# Designing a minibinder against an SMI1/KNR4 family protein from Corallococcus

Target, SMI1/KNR4 family protein (Corallococcus), possibly one domain of it: MAINRTLRERGEAPFPSCLVFGQVPSLAYRFALVPGLADPHGLQPVVFIDDHSEKEVLPVASNLDRFFDAYARSIESFTVGGTPSPDAWDDMDFPRFEPERVAEDTALVEMMREGRFDGLVTRDAESQRWMRQVLGL

Starting minibinder, 63 residues: GYYIYLVLDKEFAEYFKDYLNGYYVEYDDDSIRIYFYSDDEKESIKEFLKFLKEFKKGFKGFR

Predicted structure:
Amino acid sequence: MAINRTLRERGEAPFPSCLVFGQVPSLAYRFALVPGLADPHGLQPVVFIDDHSEKEVLPVASNLDRFFDAYARSIESFTVGGTPSPDAWDDMDFPRFEPERVAEDTALVEMMREGRFDGLVTRDAESQRWMRQVLGL
Amino acid sequence: GYYIYLVLDKEFAEYFKDYLNGYYVEYDDDSIRIYFYSDDEKESIKEFLKFLKEFKKGFKGFR
């Protein structure tokens, strides 16, 4: 993927292990597949990468289909809650403020319980608290 | 007016190029940016959601 050539040349984790397929440039948010964690059917999970000075990595879906379903449902719930501003997409709640939505992906939760993401996700207190919320504490 | 955009890797988006027909798209070196414009903010969001629902149907051919 073309974006990934540039990111991998930076030599920074997690980019060598990920295939970025989309991004929110104004927030430095990226969404990526993780080929090394493909299931027996070849479906790769999706991680969120906050590409600021510290690279924060969170698991967010067990595959692309689940990711886009969750993302679309987050946007739908956002619009039901009121009139969004034109800048609302720069302050989106998914995934950081919606651990409960991420948790609806039971295959993802099982992968997390198995430690499948332990080598990839960040260890800072805020990310760990978020992941405990996804796991139900 | 109001707009939403989605930025995708150019090679990833190539697998789904038939779903881009009719949208305003900007091409960069390694990415594309898809815009969803309207005079009405709710209409921009509806177009974006419609795109996402159709776009995910293409994932059966993508591994």

Every structure and outcome below comes from computation, and none has been checked by experiment.

## Strand 1, helix 1 and the charged side of helix 2

The first variant, D9Q/L49N, changed one binder residue on strand 1 and one on helix 2. The modelled interface deteriorated. In the parent sequence, here the starting design, D9's side chain hydrogen-bonded to the backbone of the target's A2 and I3, while L49 lay against the target's A72, I75 and E76. Neither new side chain could be placed with confidence, so the contacts don't settle the cause. A polar N49 was probably a poor match for A72 and I75. The parent sequence stayed as it was.

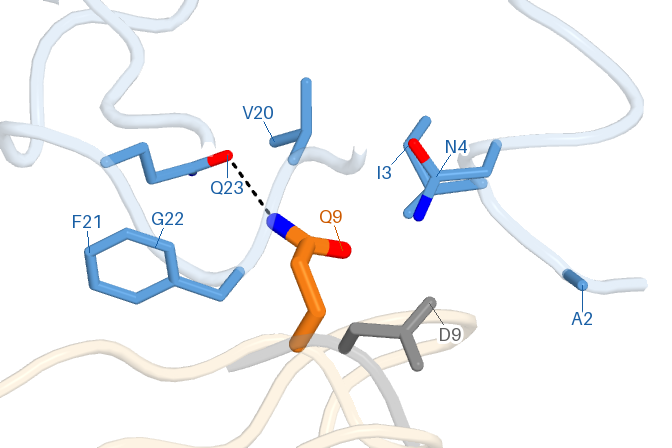
Close-up of D9Q near the target's A2, I3, F21 and Q23, with the old side chain in gray, the new one in orange and the target's residues in blue. Each close-up shows one of several predicted models, with close polar atoms joined by dashes; the text goes by what most predictions agree on, which may be fewer bonds.

K53H/K56R came next, both on the binder's helix 2. The modelled interface was essentially unchanged, and the parent sequence was kept. K53 had formed a salt bridge with the target's E76, and H53 made only slight contact there. R56 kept K56's salt bridge with the target's D65 and added one with D69, but it also sat close to the target's R66, a like charge. The gains and losses may simply have offset each other.

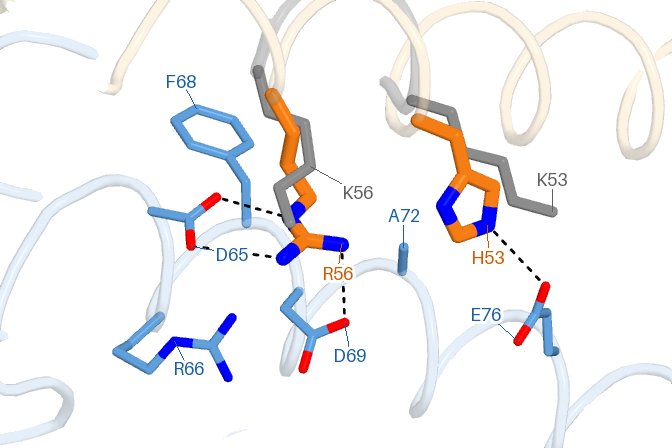
Close-up of K53H and K56R beside the target's D65, R66, D69 and E76.

The third variant, I4W/D9W/E11Y/E41L, spanned strand 1, helix 1 and helix 2. The modelled interface deteriorated sharply, so none of it was carried forward. The parent's I4 touched the target's W89, E41 touched P84, and the acids D9 and E11 both hydrogen-bonded to target backbone near M1 to I3. None of the four replacements had a reliable predicted position. Losing two acids at that end may have hurt, but the model can't show it, nor say which edit mattered most.

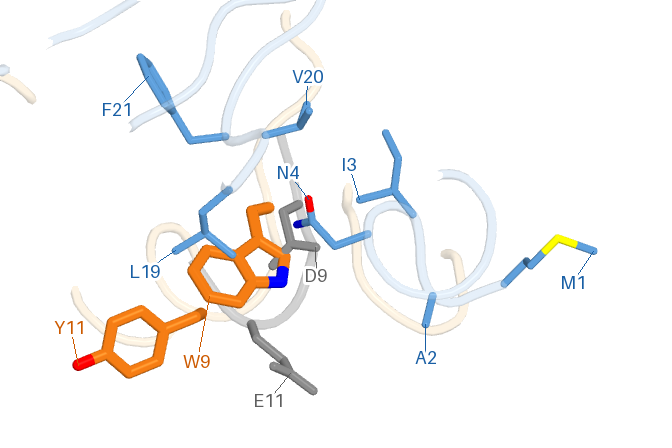
Close-up of D9W and E11Y near the target's M1, A2, I3 and F21.

## Both ends of helix 2, and strand 1 beside W89

Y5T/E11D/E41L/F59Y again mixed strand 1, helix 1 and helix 2. The modelled interface improved, and all four edits entered the parent sequence. D11 still touched M1, and its side chain hydrogen-bonded to the backbone of A2. L41 swapped E41's contact with P84 for P86 and W89, a plausible gain because a greasy side chain suits those neighbors better than a charged one. T5 rested against P25, and Y59 kept L64 but lost F68. E41L had also been in the previous variant, so it can't be given the credit alone.

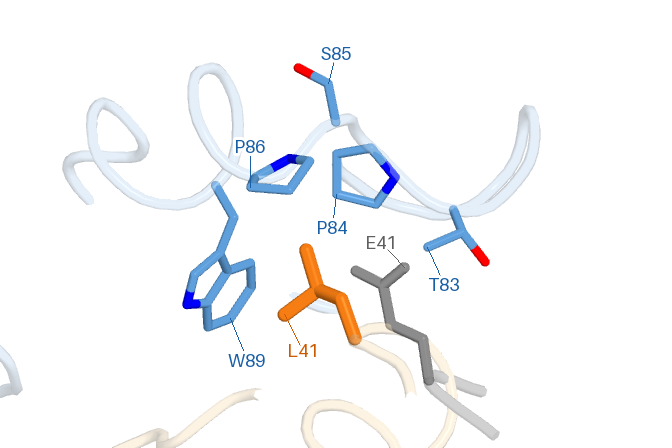
Close-up of E41L near the target's P84, P86 and W89.

In I4H/L6F, both edits fell on strand 1. The modelled interface improved again, and both were carried forward. H4 kept I4's contact with the target's W89. L6 had made only a glancing contact with Q23, whereas F6 reached G22, Q23, V24 and F31. The larger aromatic side chain probably filled that patch better, though the two edits weren't separated. Elsewhere, the binder's unchanged K42 gained side-chain hydrogen bonds to the backbone of T79 and G81.

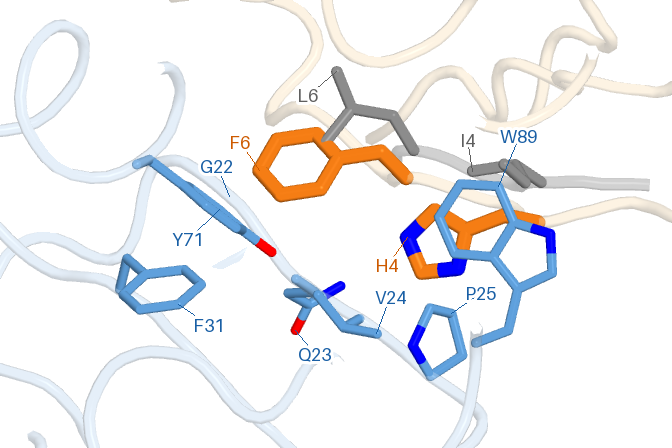
Close-up of I4H and L6F near the target's G22, V24, F31 and W89.

T5L/D30I paired strand 1 with a binder loop. The modelled interface deteriorated sharply, and the parent sequence stayed put. Yet L5 settled against P25, which T5 had only grazed, and I30 touched the same A2 and I3 as D30. The listed contacts therefore don't explain the drop. Swapping a charged loop residue for a greasy one may have carried a cost that they miss.

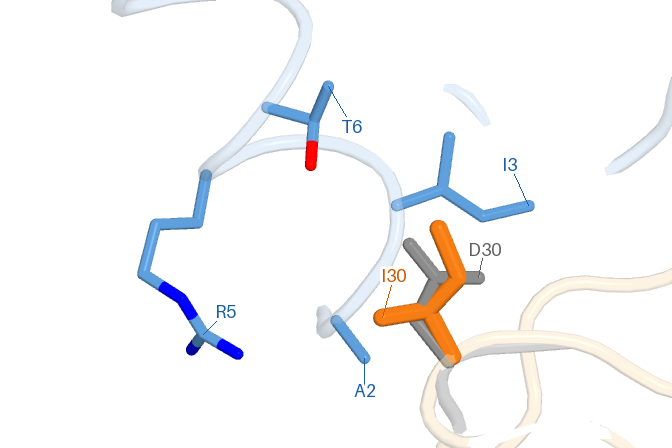
Close-up of D30I near the target's A2 and I3.

## The greasy face of helix 2, and F6 on strand 1

F55L was a single edit on helix 2. The modelled interface improved, and L55 joined the parent sequence. F55 had no steady contact with the target at this stage, while L55 packed against F68. The binder's L52 lost its own contact with F68 in the exchange. With nothing else changed, the gain belongs to this edit, and the smaller side chain may simply have fitted better beside F68.

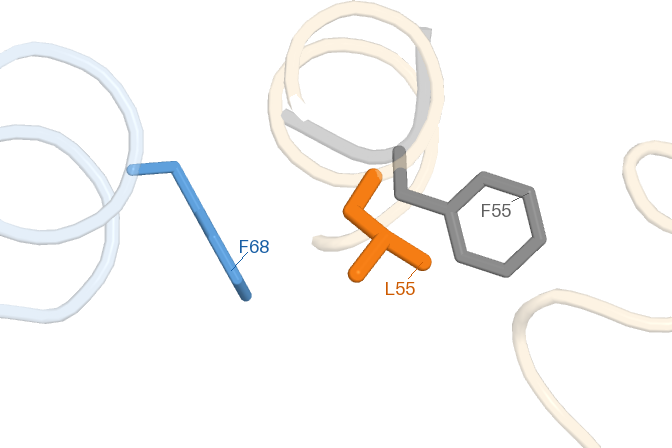
Close-up of F55L beside the target's F68.

Y2F/F6N returned to strand 1. The modelled interface deteriorated sharply, and neither edit was kept. Y2 had only brushed the target's P86, but F6 was packed among G22, Q23, V24, F31 and Y71. Neither replacement had a dependable position. Trading a large aromatic for a small polar side chain is a likely cause, though Y2F can't be ruled out.

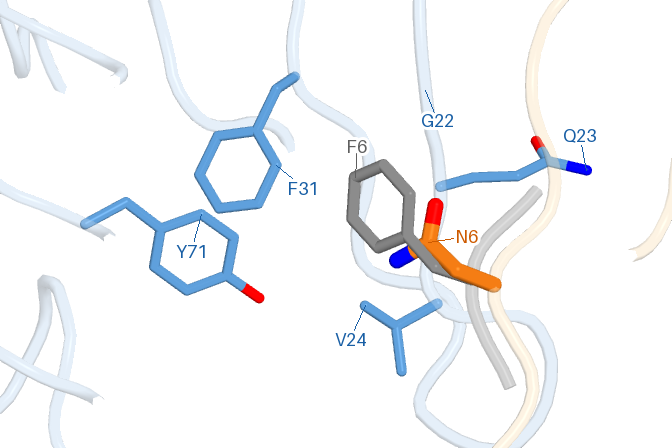
Close-up of F6N near the target's G22, V24, F31 and Y71.

L52A changed one residue in the middle of helix 2. The modelled interface deteriorated sharply, and L52 remained. L52 had packed against the target's Y71, A72 and I75; A52 touched only F68. A new hydrogen bond between H4 and Y71 did not make up for it. Since this was the only edit, the loss can be pinned to it, most likely through the missing greasy bulk.

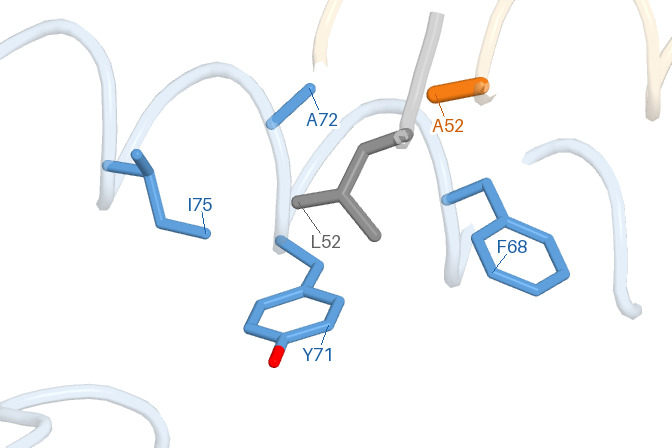
Close-up of L52A near the target's F68, Y71, A72 and I75.

F48G, also on its own, sat one turn earlier on helix 2. Here too the modelled interface deteriorated sharply, and F48 stayed. F48 had packed against the target's Y71, I75 and W89, while G48 merely grazed W89. The binder's S44 also lost its hydrogen bond to W89, and I45 lost contact with F78 and W89. Removing the whole aromatic side chain probably left a gap that nothing nearby filled.

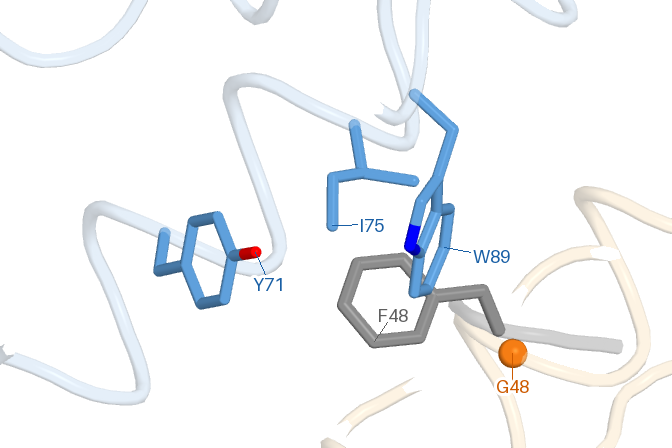
Close-up of F48G near the target's Y71, I75 and W89.

## From the F31 patch to the G81 loop

F6W/K42E/Y59R/F62Y touched strand 1, both ends of helix 2 and the C-terminal loop. The modelled interface deteriorated, and the parent sequence was retained. Some contacts looked richer: W6 reached F67 and hydrogen-bonded to Y71, R59 formed a salt bridge with D65, and Y62 added L64 to L33. E42, however, lost K42's hydrogen bonds to the backbone of T79 and G81 and touched only P84. That loss may have mattered, but the four edits came together.

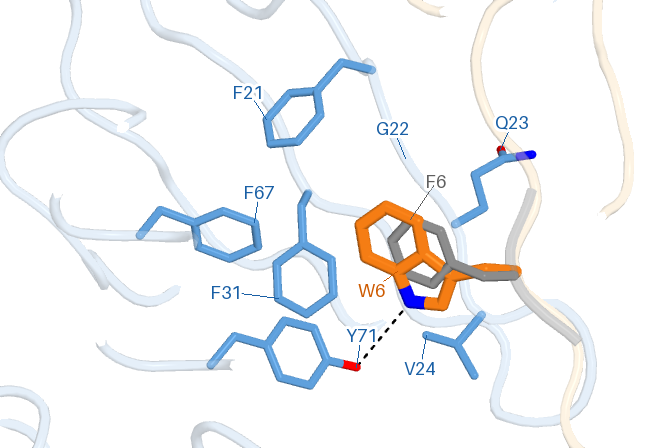
Close-up of F6W near the target's G22, F31, F67 and Y71.

Y19V/L49A combined a helix 1 position with one on helix 2. The modelled interface improved, and both edits were carried forward. Position 19 had no steady target contact before or after. A49 kept L49's contacts with I75 and E76 but gave up A72. Around it, I45 gained I75, K53 gained packing on E76, and K56 gained packing on D65. The smaller side chain may have let its neighbors sit closer, though Y19V could have contributed.

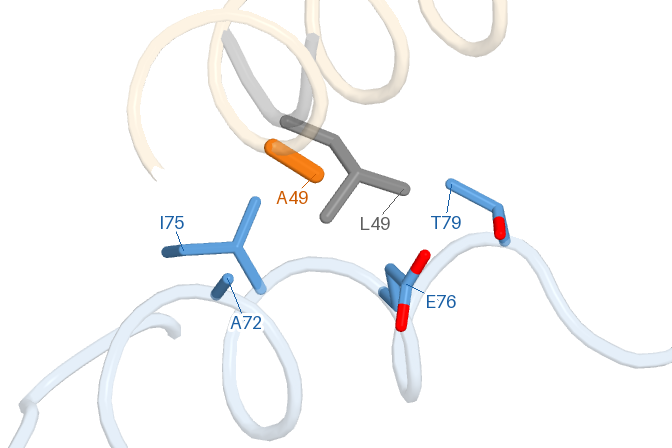
Close-up of L49A near the target's A72, I75 and E76.

L41N/K42H altered neighboring residues near the start of helix 2. The modelled interface deteriorated, so L41 and K42 remained. L41 had packed on P84 and P86, and N41 made only weak contacts around S85 to W89. H42 kept P84 but lost T79 and both backbone hydrogen bonds. The polar N41 probably suited the prolines less well, but the pair doesn't separate the two effects.

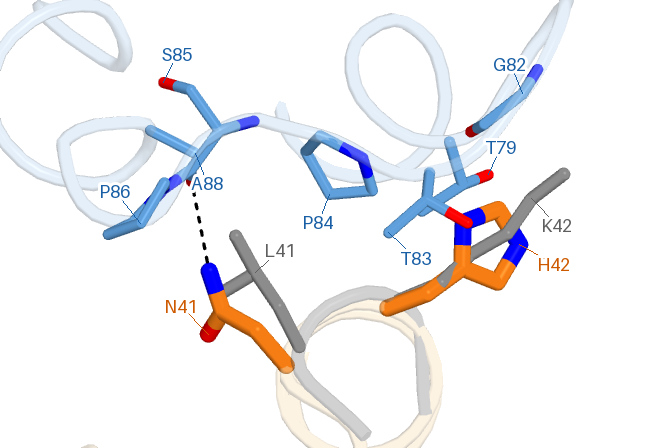
Close-up of L41N and K42H near the target's T79, P84 and P86.

## Helix 2 end to end, with strand 1 and helix 1

Y3L/K56G joined a strand 1 edit to one far along helix 2. The modelled interface barely shifted, and the parent sequence was unchanged. Y3 had only grazed W89, and L3 had no steady contact. G56 gave up K56's salt bridge with D65 and its packing on F68 and D69, and Y59 lost D65 and F68 as well. The salt bridge may therefore add little to the prediction, unless Y3L compensated.

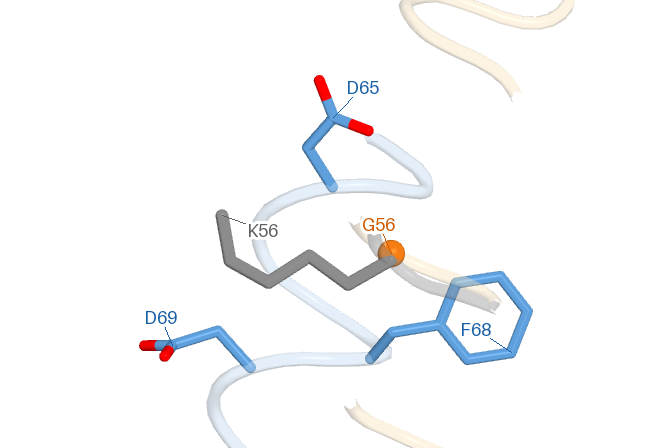
Close-up of K56G near the target's D65, F68 and D69.

V7F/F12S/S44R/I45A spread across strand 1, helix 1 and helix 2. The modelled interface deteriorated sharply, and all four edits were dropped. F7 kept the backbone hydrogen bond with Q23. S12 lost F12's packing on M1, L64 and F68, R44 lost S44's hydrogen bond to W89, and A45 kept only F78 of I45's six contacts. Lost greasy bulk at 12 and 45 is a reasonable suspect, but the shares can't be divided.

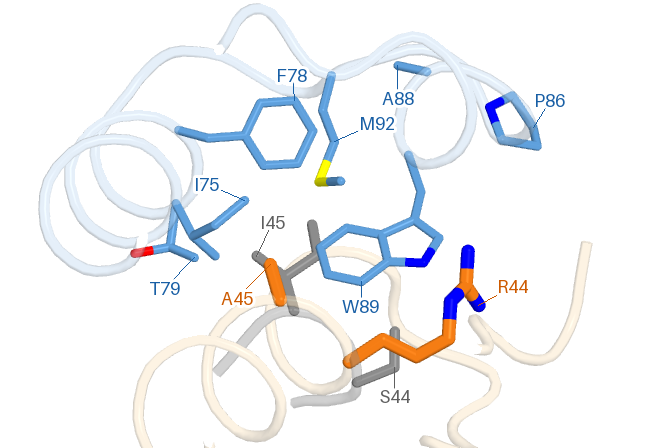
Close-up of S44R and I45A near the target's I75, F78, W89 and M92.

D11F/K42M/K56H/Y59K ran from helix 1 to the end of helix 2. The modelled interface deteriorated sharply, and the parent sequence held. F11 kept M1 but lost the hydrogen bond to A2's backbone. M42 still touched T79 and P84 but lost its backbone hydrogen bonds, as a side chain without a polar group would. H56 exchanged the salt bridge with D65 for a hydrogen bond, and K59 kept Y59's contacts. No single edit can be blamed.

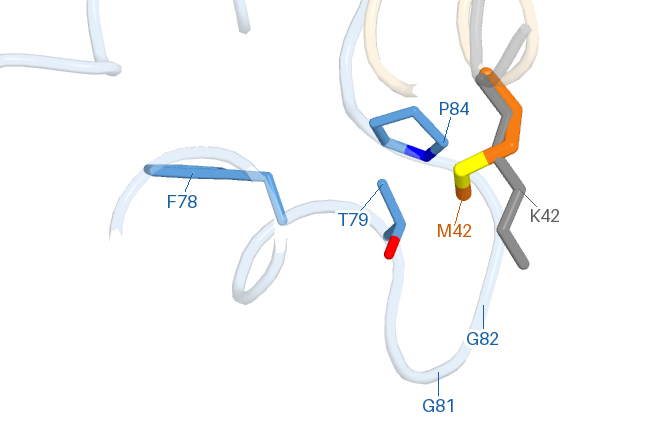
Close-up of K42M near the target's T79, G81 and P84.

S44T/L52I made two conservative changes on helix 2. The modelled interface stayed about level, and neither edit was adopted. T44 packed on W89 instead of hydrogen-bonding to it, while I52 kept Y71 and A72 and added F68. Similar size and greasiness probably explain why isoleucine could stand in for leucine.

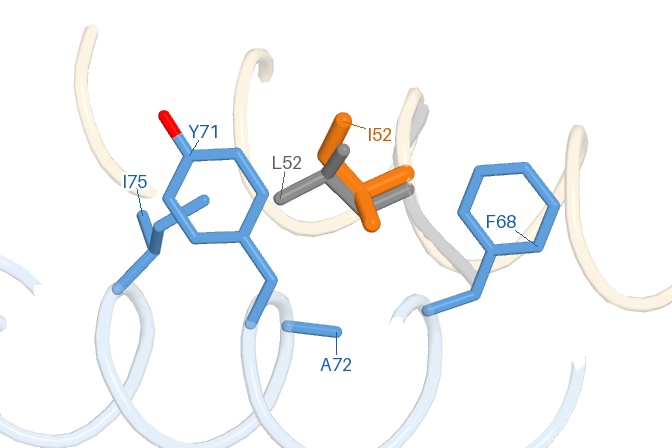
Close-up of L52I near the target's F68, Y71, A72 and I75.

The best design overall was therefore the parent sequence after Y19V/L49A, carrying I4H, Y5T, L6F, E11D, Y19V, E41L, L49A, F55L and F59Y. Its modelled interface was far better than the starting design's.

Best design: GYYHTFVLDKDFAEYFKDVLNGYYVEYDDDSIRIYFYSDDLKESIKEFAKFLKELKKGYKGFR

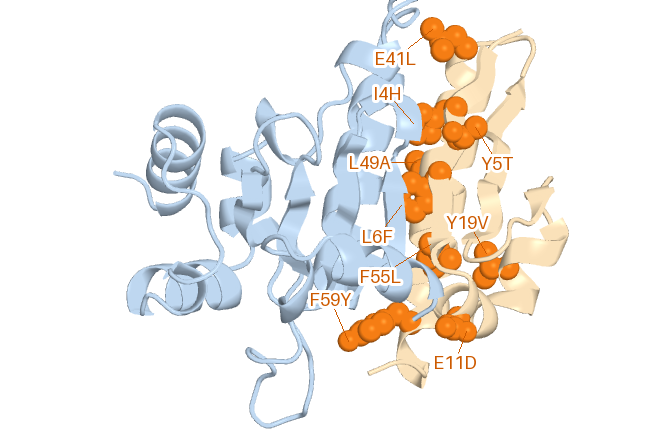
The whole final complex, with the target in pale blue, the binder in pale orange and the side chains that differ from the start as orange spheres.

## What this target wants from a binder

The predictions favor a greasy stripe along helix 2, set against the target's F68, Y71, A72, I75 and W89. The firmest evidence is at 48 and 52: F48G and L52A each failed badly alone, while L52I held level in a pair. Leucine beat phenylalanine at 55, also alone. Bulk isn't always better, since alanine at 49 came with an improvement. I45 looks worth keeping, though I45A was tested only in a group.

On strand 1, phenylalanine at 6 looks best for the patch around G22, V24 and F31. Asparagine and tryptophan there both appeared in losing variants, but never alone. Acids at 9 and 11 suit the exposed backbone near M1 to I3, and every replacement without an acid fell in a losing combination.

Near the G81 loop, lysine at 42 is favored for its hydrogen bonds to target backbone; glutamate, histidine and methionine all lost them, always alongside other edits. Leucine at 41 suits the prolines, with mixed evidence. Farther along, lysines at 53 and 56 match the target's acids, yet changes there sometimes cost nothing, so those salt bridges look secondary.

The main things to avoid are cavities at 48 and 52, polar side chains facing the greasy patches, and the loss of groups that bond to target backbone.